# Side-chain edits in a minibinder against a Hymenobacter DUF1735 protein

The target is a DUF1735 domain-containing protein from Hymenobacter.

Target sequence: MKFNATLSLLLGLTLAFTAGCDKDDREQTPEPLPEPAVTYSRSIIYQDNGQHRDTTFQAKQLEAYVTQSAQSLSVGVQPATTTEGINFALDRTKLPATLTGSYTLRTIGNRTLDADVNYYYDLPESRGGGTVIYPSSMQYVTGSFAISSYDAKRQLLSGTYTATLTGASDPTVAYSTFPKRKCDITVTGTFTNVPLKQVE

Starting binder sequence: MSDDDTLTLYRVENELVARVPLPDGSVRYVYLDFDPDADTVEQVARFLVGRYGVPLNEDSLERAVAGEVTGRRPFRR

Co-folded model of the target and the binder:
């Protein structure tokens, strides 16, 4: 039995495995990606007296995500603290390969439109805690969602949105609070060069 | 996968509630107002799984889609 040759081959194989793990590193990072930019403003206007609860977050406080599967392209924007947010979901099977376009928002009574809308609001523990969600299938929704550009080489998506939920229950009070005040919730913003993540 | 580790949907009277176990061991409750139909239940479930990254209890989804009332509100917050 030739121990020296066998041992040298085993050592070389181990080193080759370690070195082989780096074969694509340079091709995956040829140039820096542009920095994402996000805006998000939300107004709440109470129907009973016109009172406002308006918030505009600074860009450094925001995050956005874009995820894609065989069935869905989803875009979300929220503060990093996750105190609220909005999500738009499109049927991927009905989208052009370029993804760009203006998409209509689904609303109660009309599910033939393009995008599902989900608004959500997290209550602090001092106000009962938990999350209230407002899906477009149960809300009167108006507005627009547009994908203005898709960089397929870098997998970056950019676009704009506005969504108004008319006659929503007040998201700022505990879910069990009755009677609930009705309000109009408007969320408006932009997302620029957000990485598209493939999910399965 | 145990029920404690999965996102579980409940119908409580005419409301939908999701119990979401979080990585820190706490539980988040998500409330949907008033009597959702099957497509709404599926839309909300899919959104919540994506938002929280927690696997879905499929039996609870099937019962919620079917409109089955599973009793009073799940668990303390």
């Amino acid at each position: 039995m030739k121990f020296n040759a066998t041992l040298s081959l085993l050592l070389g194989l181990t080193l080759a495995f370690t070195a082989g793990c780096d074969k694509d590193d340079r091709e995956q990072t040829p140039e820096p990606l542009p920095e994402p930019a996000v805006t998000y403003s939300r107004s709440i206007i109470y129907q009973d007296n016109g009172q406002h609860r308006d918030t505009t977050f600074q860009a450094k406080q925001l995050e956005a995500y874009v995820t894609q599967s065989a069935q869905s392209l989803s875009v979300g924007v929220q503060p990093a603290t996750t105190t609220e947010g909005i999500n738009f979901a499109l049927d991927r099977t009905k989208l052009p390969a370029t993804l760009t376009g203006s998409y209509t928002l689904r609303t109660i009574g009309n599910r033939t439109l393009d995008a599902d809308v989900n608004y959500y609001y997290d209550l602090p523990e001092s106000r009962g805690g938990g999350t209230v969600i407002y899906p477009s299938s149960m809300q009167y929704v108006t507005g627009s969602f547009a994908i203005s550009s898709y960089d397929a080489k870098r997998q970056l998506l950019s676009g704009t949105y506005t969504a108004t939920l008319t006659g929503a229950s007040d998201p700022t009070v505990a879910y069990s609070t009755f009677p609930k005040r009705k309000c109009d919730i408007t969320v408006t913003g932009t997302f620029t060069n957000v990485p598209l993540k493939q999910v399965e | 996968m145990s029920d404690d580790d999965t996102l579980t949907l409940y119908r409580v009277e005419n409301e939908l509630v999701a119990r979401v176990p979080l990585p820190d061991g706490s539980v988040r409750y998500v409330y949907l107002d008033f009597d959702p139909d099957a497509d709404t239940v599926e839309q909300v479930a899919r959104f919540l799984v994506g938002r929280y990254g927690v696997p879905l209890n499929e039996d609870s989804l099937e019962r919620a889609v079917a409109g089955e009332v599973t009793g009073r509100r799940p668990f303390r917050r």

All structures and outcomes here are computed predictions, and none has been measured in a laboratory.

## 1. Phe47→Lys

The edit Phe47→Lys replaces a ring on the binder's first helix that rests against target Asn87, Asn118, Tyr120 and Ile133. Engineered into the starting design, it greatly loosens predicted binding. The mutant cannot be placed reliably on the target, probably because a charged, flexible chain substitutes poorly for a ring covering tyrosine and isoleucine. The starting design remains the incumbent, the best so far.

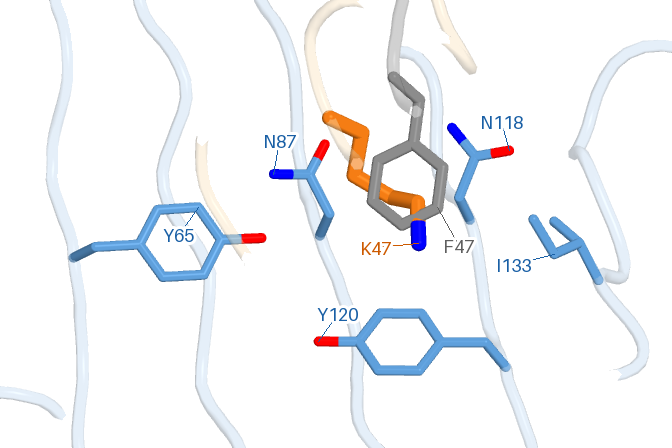
Phe47→Lys is shown with the old side chain gray, the new one orange, and target Tyr65, Asn87, Asn118, Tyr120 and Ile133 blue. These views use one predicted model apiece and draw its polar contacts as dashes; the text follows the consensus of the predictions, so the two can differ.

## 2. Leu32→Met and Arg51→Trp

Leu32→Met alters a residue of the binder's third strand that touches target Ile133, Pro135 and Met138. Arg51→Trp replaces a helix residue that meets target Tyr120 and forms a salt bridge with Asp122. When both are applied, binding is expected to weaken.

Met32 loses target Met138, while Trp51 lies against target Tyr65, Gln78 and Tyr120 without the salt bridge. Either loss could be responsible, and neither edit is kept.

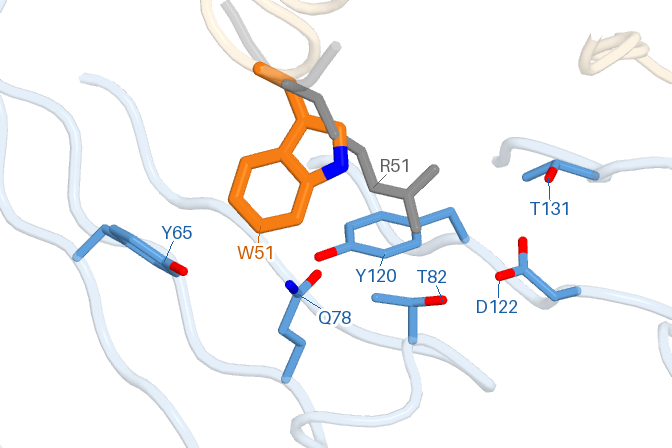
Arg51→Trp is shown among target Tyr65, Gln78, Tyr120 and Asp122.

## 3. Phe34→Trp

Phe34→Trp enlarges a binder loop residue that only grazes target Met138. Should the binder carry it, its affinity is predicted to hold steady. Trp34 meets the methionine more fully, but binder Thr40 no longer rests against target Ser137. A larger ring appears to offer no net benefit, and the incumbent stands.

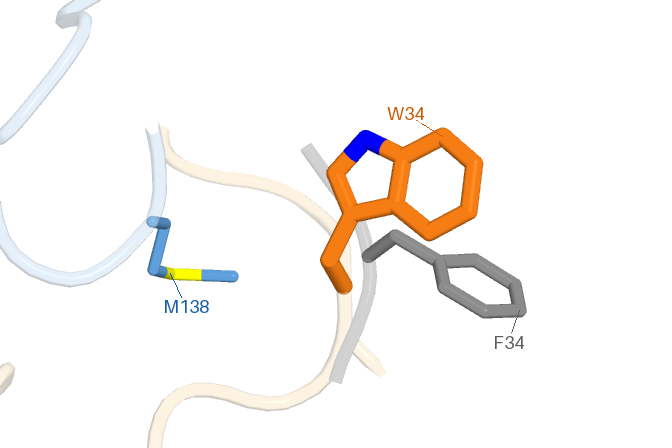
Phe34→Trp is shown beside target Met138.

## 4. Leu32→Pro and Phe47→Val

Leu32→Pro and Phe47→Val change the strand and helix residues that share contact with target Ile133. For this mutant, computed affinity declines sharply.

Pro32 only brushes target Ile133 and Tyr175, losing the backbone hydrogen bond to the latter, and Val47 falls short of target Tyr120. Proline lacks an amide hydrogen and may distort the strand, while valine covers less surface than phenylalanine. Their effects cannot be separated, and both are dropped.

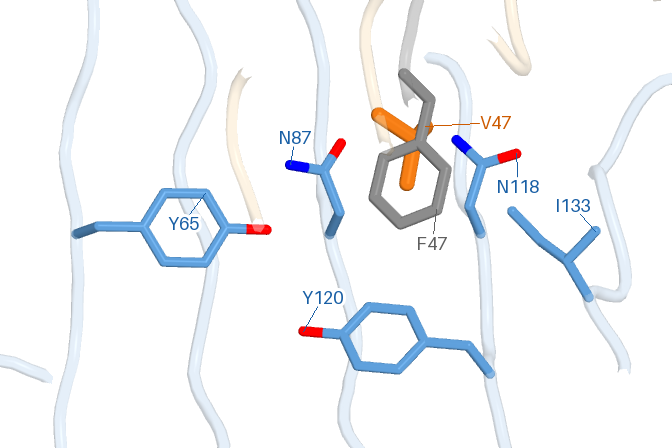
Phe47→Val is shown with target Asn87, Asn118, Tyr120 and Ile133.

## 5. Asp39→Glu and Arg73→Pro

Asp39→Glu lengthens a helix residue salt-bridged to target Arg111, and Arg73→Pro replaces a loop residue lying against target Tyr175. Provided both are present, the binder's hold is predicted to tighten.

Glu39 keeps the bridge and also lies along the arginine, Pro73 has no stable target contact, and binder Arg51 gains a hydrogen bond to target Gln78. Glutamate's reach may help, as may a stiffer loop. Both edits enter the incumbent.

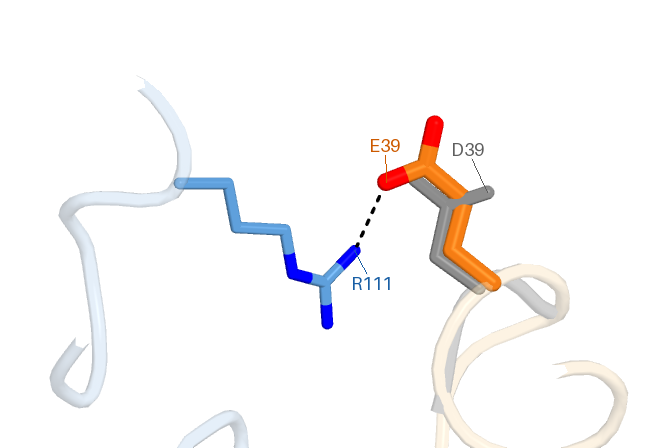
Asp39→Glu is shown beside target Arg111.

## 6. Thr40→Phe

Thr40→Phe replaces a helix residue that hydrogen-bonds to target Arg111 and Ser137 and touches Met138. Engineered into the incumbent, the edit preserves predicted binding.

Phe40 settles against target Pro135 and Met138, and the binder shifts, losing the bonds from its Glu15 to target Tyr175 and from its Tyr29 to target Thr131. Added nonpolar contact plausibly offsets the lost hydrogen bonds. Thr40 is retained.

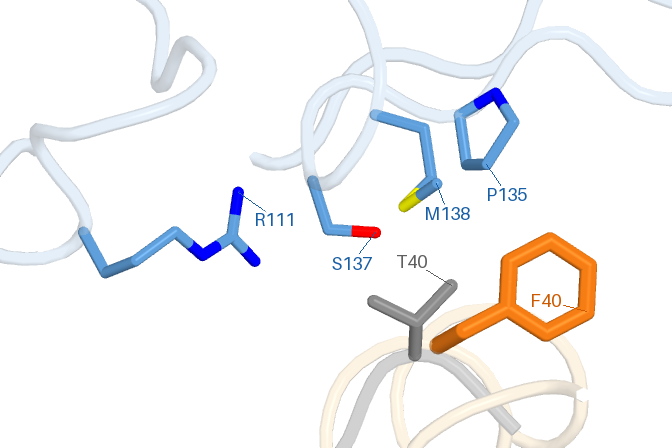
Thr40→Phe is shown with target Arg111, Pro135, Ser137 and Met138.

## 7. Val30→Ile and Glu42→Arg

Val30→Ile enlarges a strand residue touching target Thr131 and Ile133, while Glu42→Arg reverses a helix charge that has no stable target partner. When these edits are applied, the modelled interaction weakens.

Ile30 keeps the same neighbours and Arg42 finds none, but the backbone hydrogen bond between binder Tyr31 and target Ile133 disappears. Disturbed strand pairing may explain the decline, although it cannot be assigned to either edit. The incumbent stays.

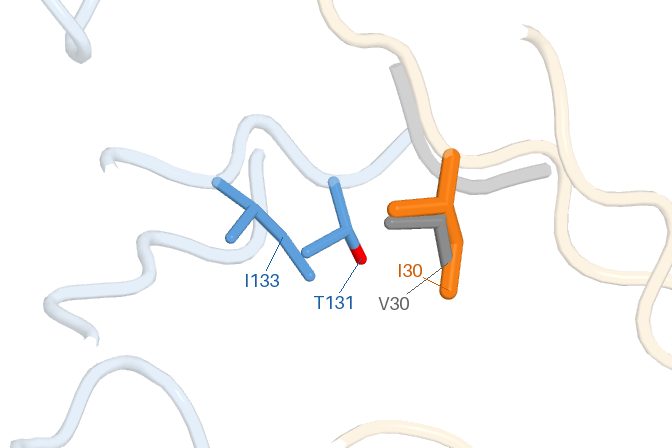
Val30→Ile is shown against target Thr131 and Ile133.

## 8. Phe34→Glu

Phe34→Glu puts an acid in place of the loop ring, which in the incumbent rests on target Met138. Should the binder carry this edit, its predicted affinity will rise.

Glu34 still touches the methionine, so the contacts do not explain the gain. A polar side chain may suit a site near target Gln139 and Lys182 better than either aromatic does. The edit is carried forward.

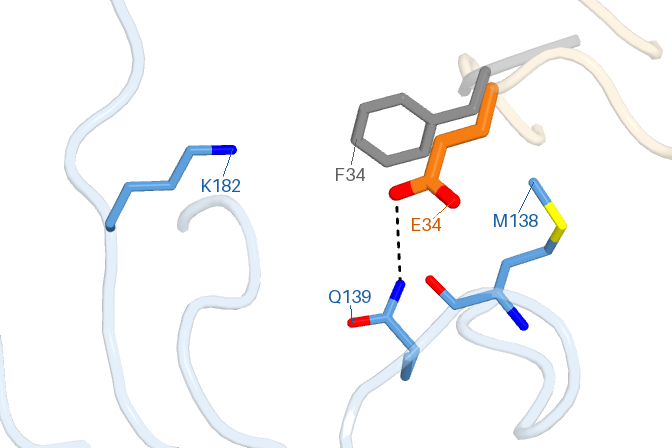
Phe34→Glu is shown with target Met138, Gln139 and Lys182.

## 9. Arg28→Gln and Tyr29→Phe

Arg28→Gln and Tyr29→Phe alter the third strand, where Arg28 hydrogen-bonds to the backbone of target Gly130 and Tyr29 pairs with target Thr131. For this mutant, predicted affinity holds steady.

Gln28 bonds to target Thr131 instead, apparently an even exchange. Phe29 preserves the pairing, which runs through the main chain and needs no hydroxyl. Neither edit is adopted.

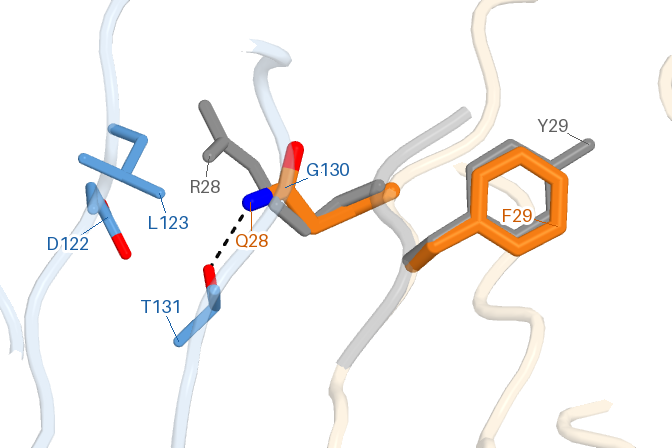
Arg28→Gln and Tyr29→Phe are shown with target Asp122, Leu123, Gly130 and Thr131.

## 10. Glu15→Asp and Tyr52→Phe

Glu15→Asp shortens a second-strand residue that touches and hydrogen-bonds to target Tyr175, and Tyr52→Phe trims a helix residue skimming target Asp122 and Thr131. Provided both are present, the binder's modelled grip is unchanged.

Asp15 maintains the tyrosine contacts, and Phe52 makes no lasting contact. The shorter acid seems sufficient and the hydroxyl dispensable, but the incumbent is not displaced.

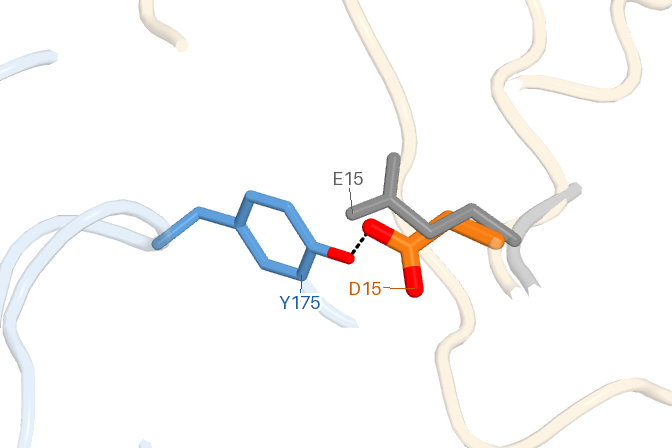
Glu15→Asp is shown beside target Tyr175.

## 11. Glu34→Gln and Asp35→Trp

Glu34→Gln and Asp35→Trp remove adjacent loop charges, the first resting on target Met138 and the second scarcely reaching it. Engineered into the incumbent, the pair preserves computed binding.

Gln34 and Trp35 meet the methionine much as their predecessors do. This suggests that polarity matters more than negative charge at position 34. The incumbent keeps both acids.

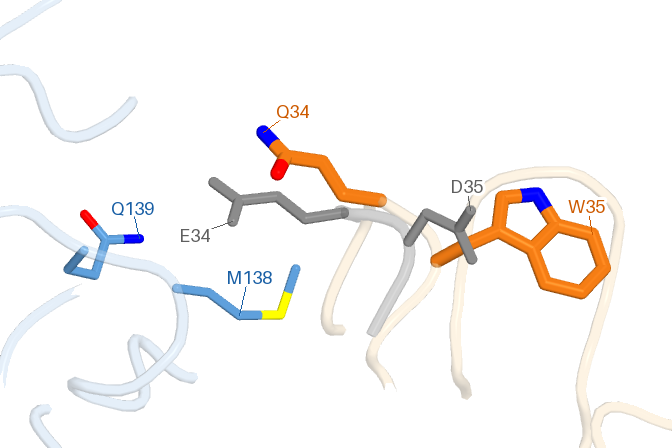
Glu34→Gln and Asp35→Trp are shown near target Met138 and Gln139.

## 12. Leu32→Lys and Phe75→Pro

Leu32→Lys changes a strand residue that now touches only target Pro135, and Phe75→Pro changes a loop residue without stable target contact. When both are applied, binding is expected to strengthen.

Lys32 spans target Ile133, Pro135 and Met138, while Pro75 remains unengaged. Binder Tyr29 and Gln43 gain hydrogen bonds to the backbones of target Gly129 and Val117 respectively, although binder Asp37 and Thr40 release target Arg111. Lysine's methylenes may cover the nonpolar patch while its charge stays solvated, but an indirect effect from position 75 is also possible. This mutant becomes the incumbent.

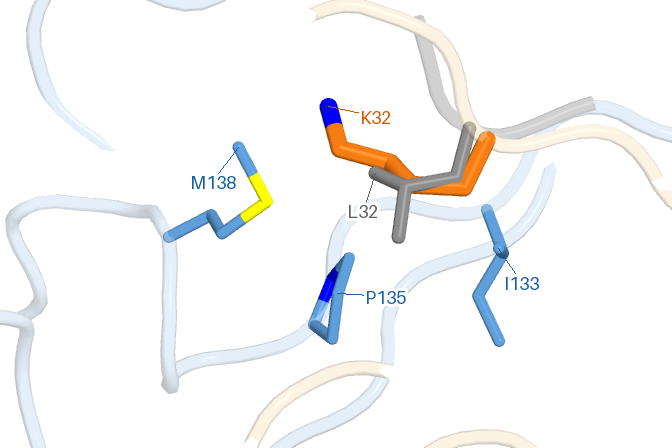
Leu32→Lys is shown against target Ile133, Pro135 and Met138.

## 13. Gln43→Leu

Gln43→Leu removes a helix side-chain amide that hydrogen-bonds to target Arg111, Asn118, Ser136, Ser137 and the backbone of Val117. Should the binder carry this edit, its predicted affinity will fall.

Leu43 retains only a contact with target Asp116. Although similar in size, its side chain cannot form hydrogen bonds and probably leaves this polar site unsatisfied. Gln43 stays.

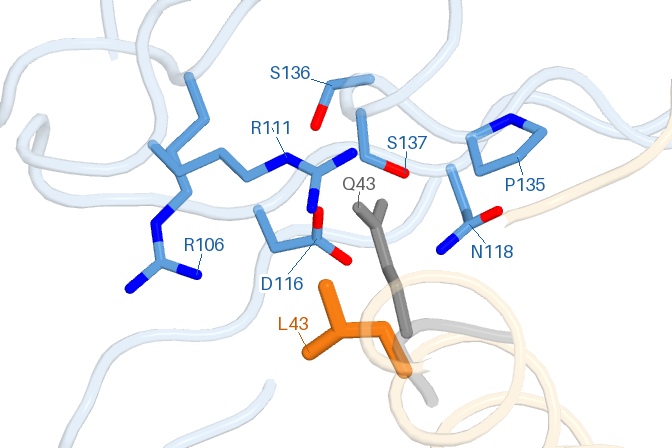
Gln43→Leu is shown among target Arg111, Asp116, Asn118, Ser136 and Ser137.

## 14. Asp35→Phe and Glu39→Arg

Asp35→Phe replaces the loop acid grazing target Met138, and Glu39→Arg reverses the charge lying against target Arg111 and Ser137. For this mutant, computed affinity declines steeply.

No dependable arrangement of the complex emerges. Repulsion between binder Arg39 and target Arg111 is the likelier cause, since mutant 11 tolerates an aromatic at position 35, though neither edit is tested alone. Both are discarded.

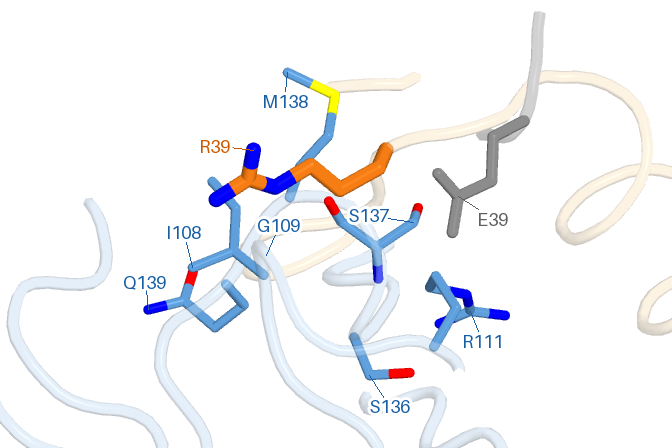
Glu39→Arg is overlaid on the incumbent's pose, near target Arg111, Ser136, Ser137 and Met138.

## 15. Val30→Tyr and Arg77→Tyr

Val30→Tyr enlarges the strand residue resting on target Ile133, and Arg77→Tyr replaces the binder's unengaged terminal residue. Provided both are present, the binder's hold is expected to stay much the same.

Tyr30 touches target Thr131 and Ile133, and Tyr77 brushes target Ser126. Binder Lys32 meanwhile loses target Ile133, so the ring may merely redistribute contact. The incumbent is unchanged.

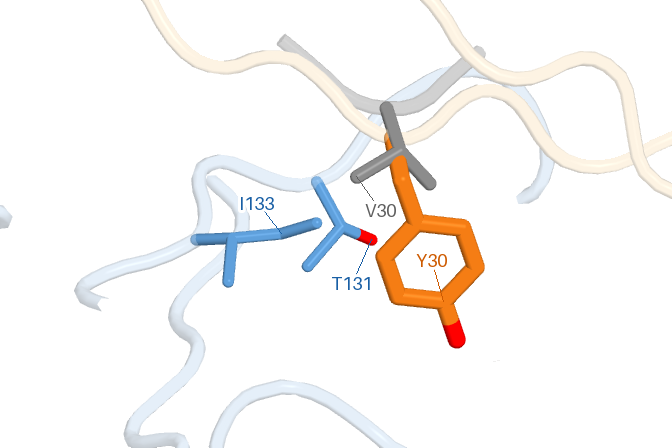
Val30→Tyr is shown against target Thr131 and Ile133.

## 16. Pro75→Arg and Arg76→Ser

Pro75→Arg and Arg76→Ser alter binder tail residues with no persistent target contact. Engineered into the incumbent, they preserve predicted binding. Neither new residue engages the target, and neither is kept. Proline itself thus seems unnecessary for the gain in mutant 12, although removing Phe75 could still contribute.

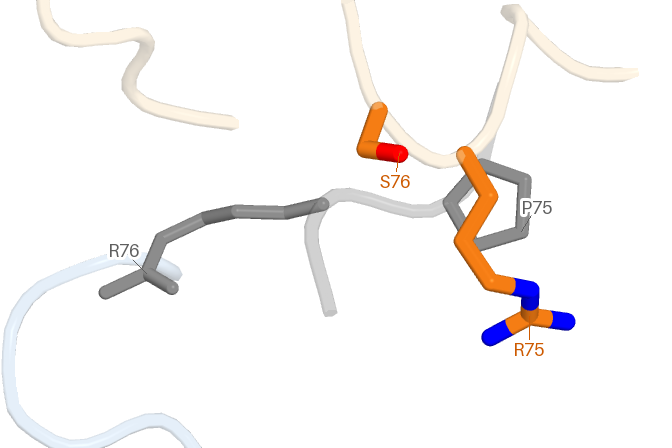
Pro75→Arg and Arg76→Ser are shown with the old binder overlaid on the new pose and no target residue near enough to draw.

## The resulting design

The best design is mutant 12, which carries Leu32→Lys, Phe34→Glu, Asp39→Glu, Arg73→Pro and Phe75→Pro. It is predicted to bind far better than the start, through a confidently modelled interface.

Final binder sequence: MSDDDTLTLYRVENELVARVPLPDGSVRYVYKDEDPDAETVEQVARFLVGRYGVPLNEDSLERAVAGEVTGRPPPRR

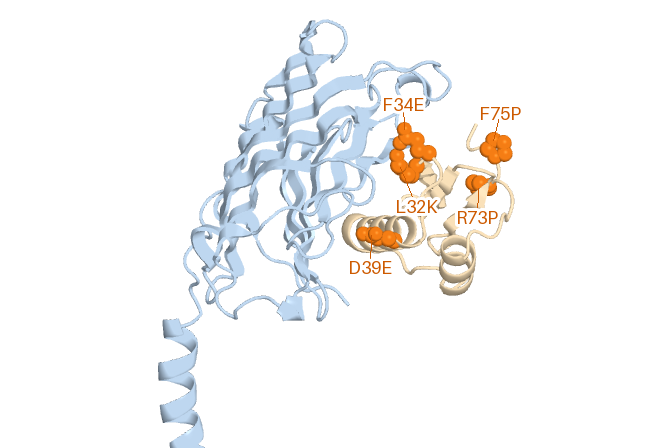
The final complex is shown with the target pale blue, the binder pale orange and the side chains that differ from the start as orange spheres.

The predictions favor a binder that engages this target through a strand and a helix. Along the strand, the backbones of Tyr29 and Tyr31 pair with target Gly129, Thr131 and Ile133. Lysine at 32 appears to suit the patch around target Pro135, and a polar residue is preferred to an aromatic at 34, where glutamate forms a salt bridge with target Lys182 in the final model. Either acid at 15 reaches target Tyr175.

On the helix, they favor glutamate at 39 beside target Arg111, a hydrogen-bonding glutamine at 43, and phenylalanine at 47 over target Tyr120 and Ile133. They disfavor lysine at 47 and leucine at 43. On the less direct evidence of paired edits, they also argue against proline at 32, a positive charge at 39, a small side chain at 47, and the combinations Met32 with Trp51 and Ile30 with Arg42.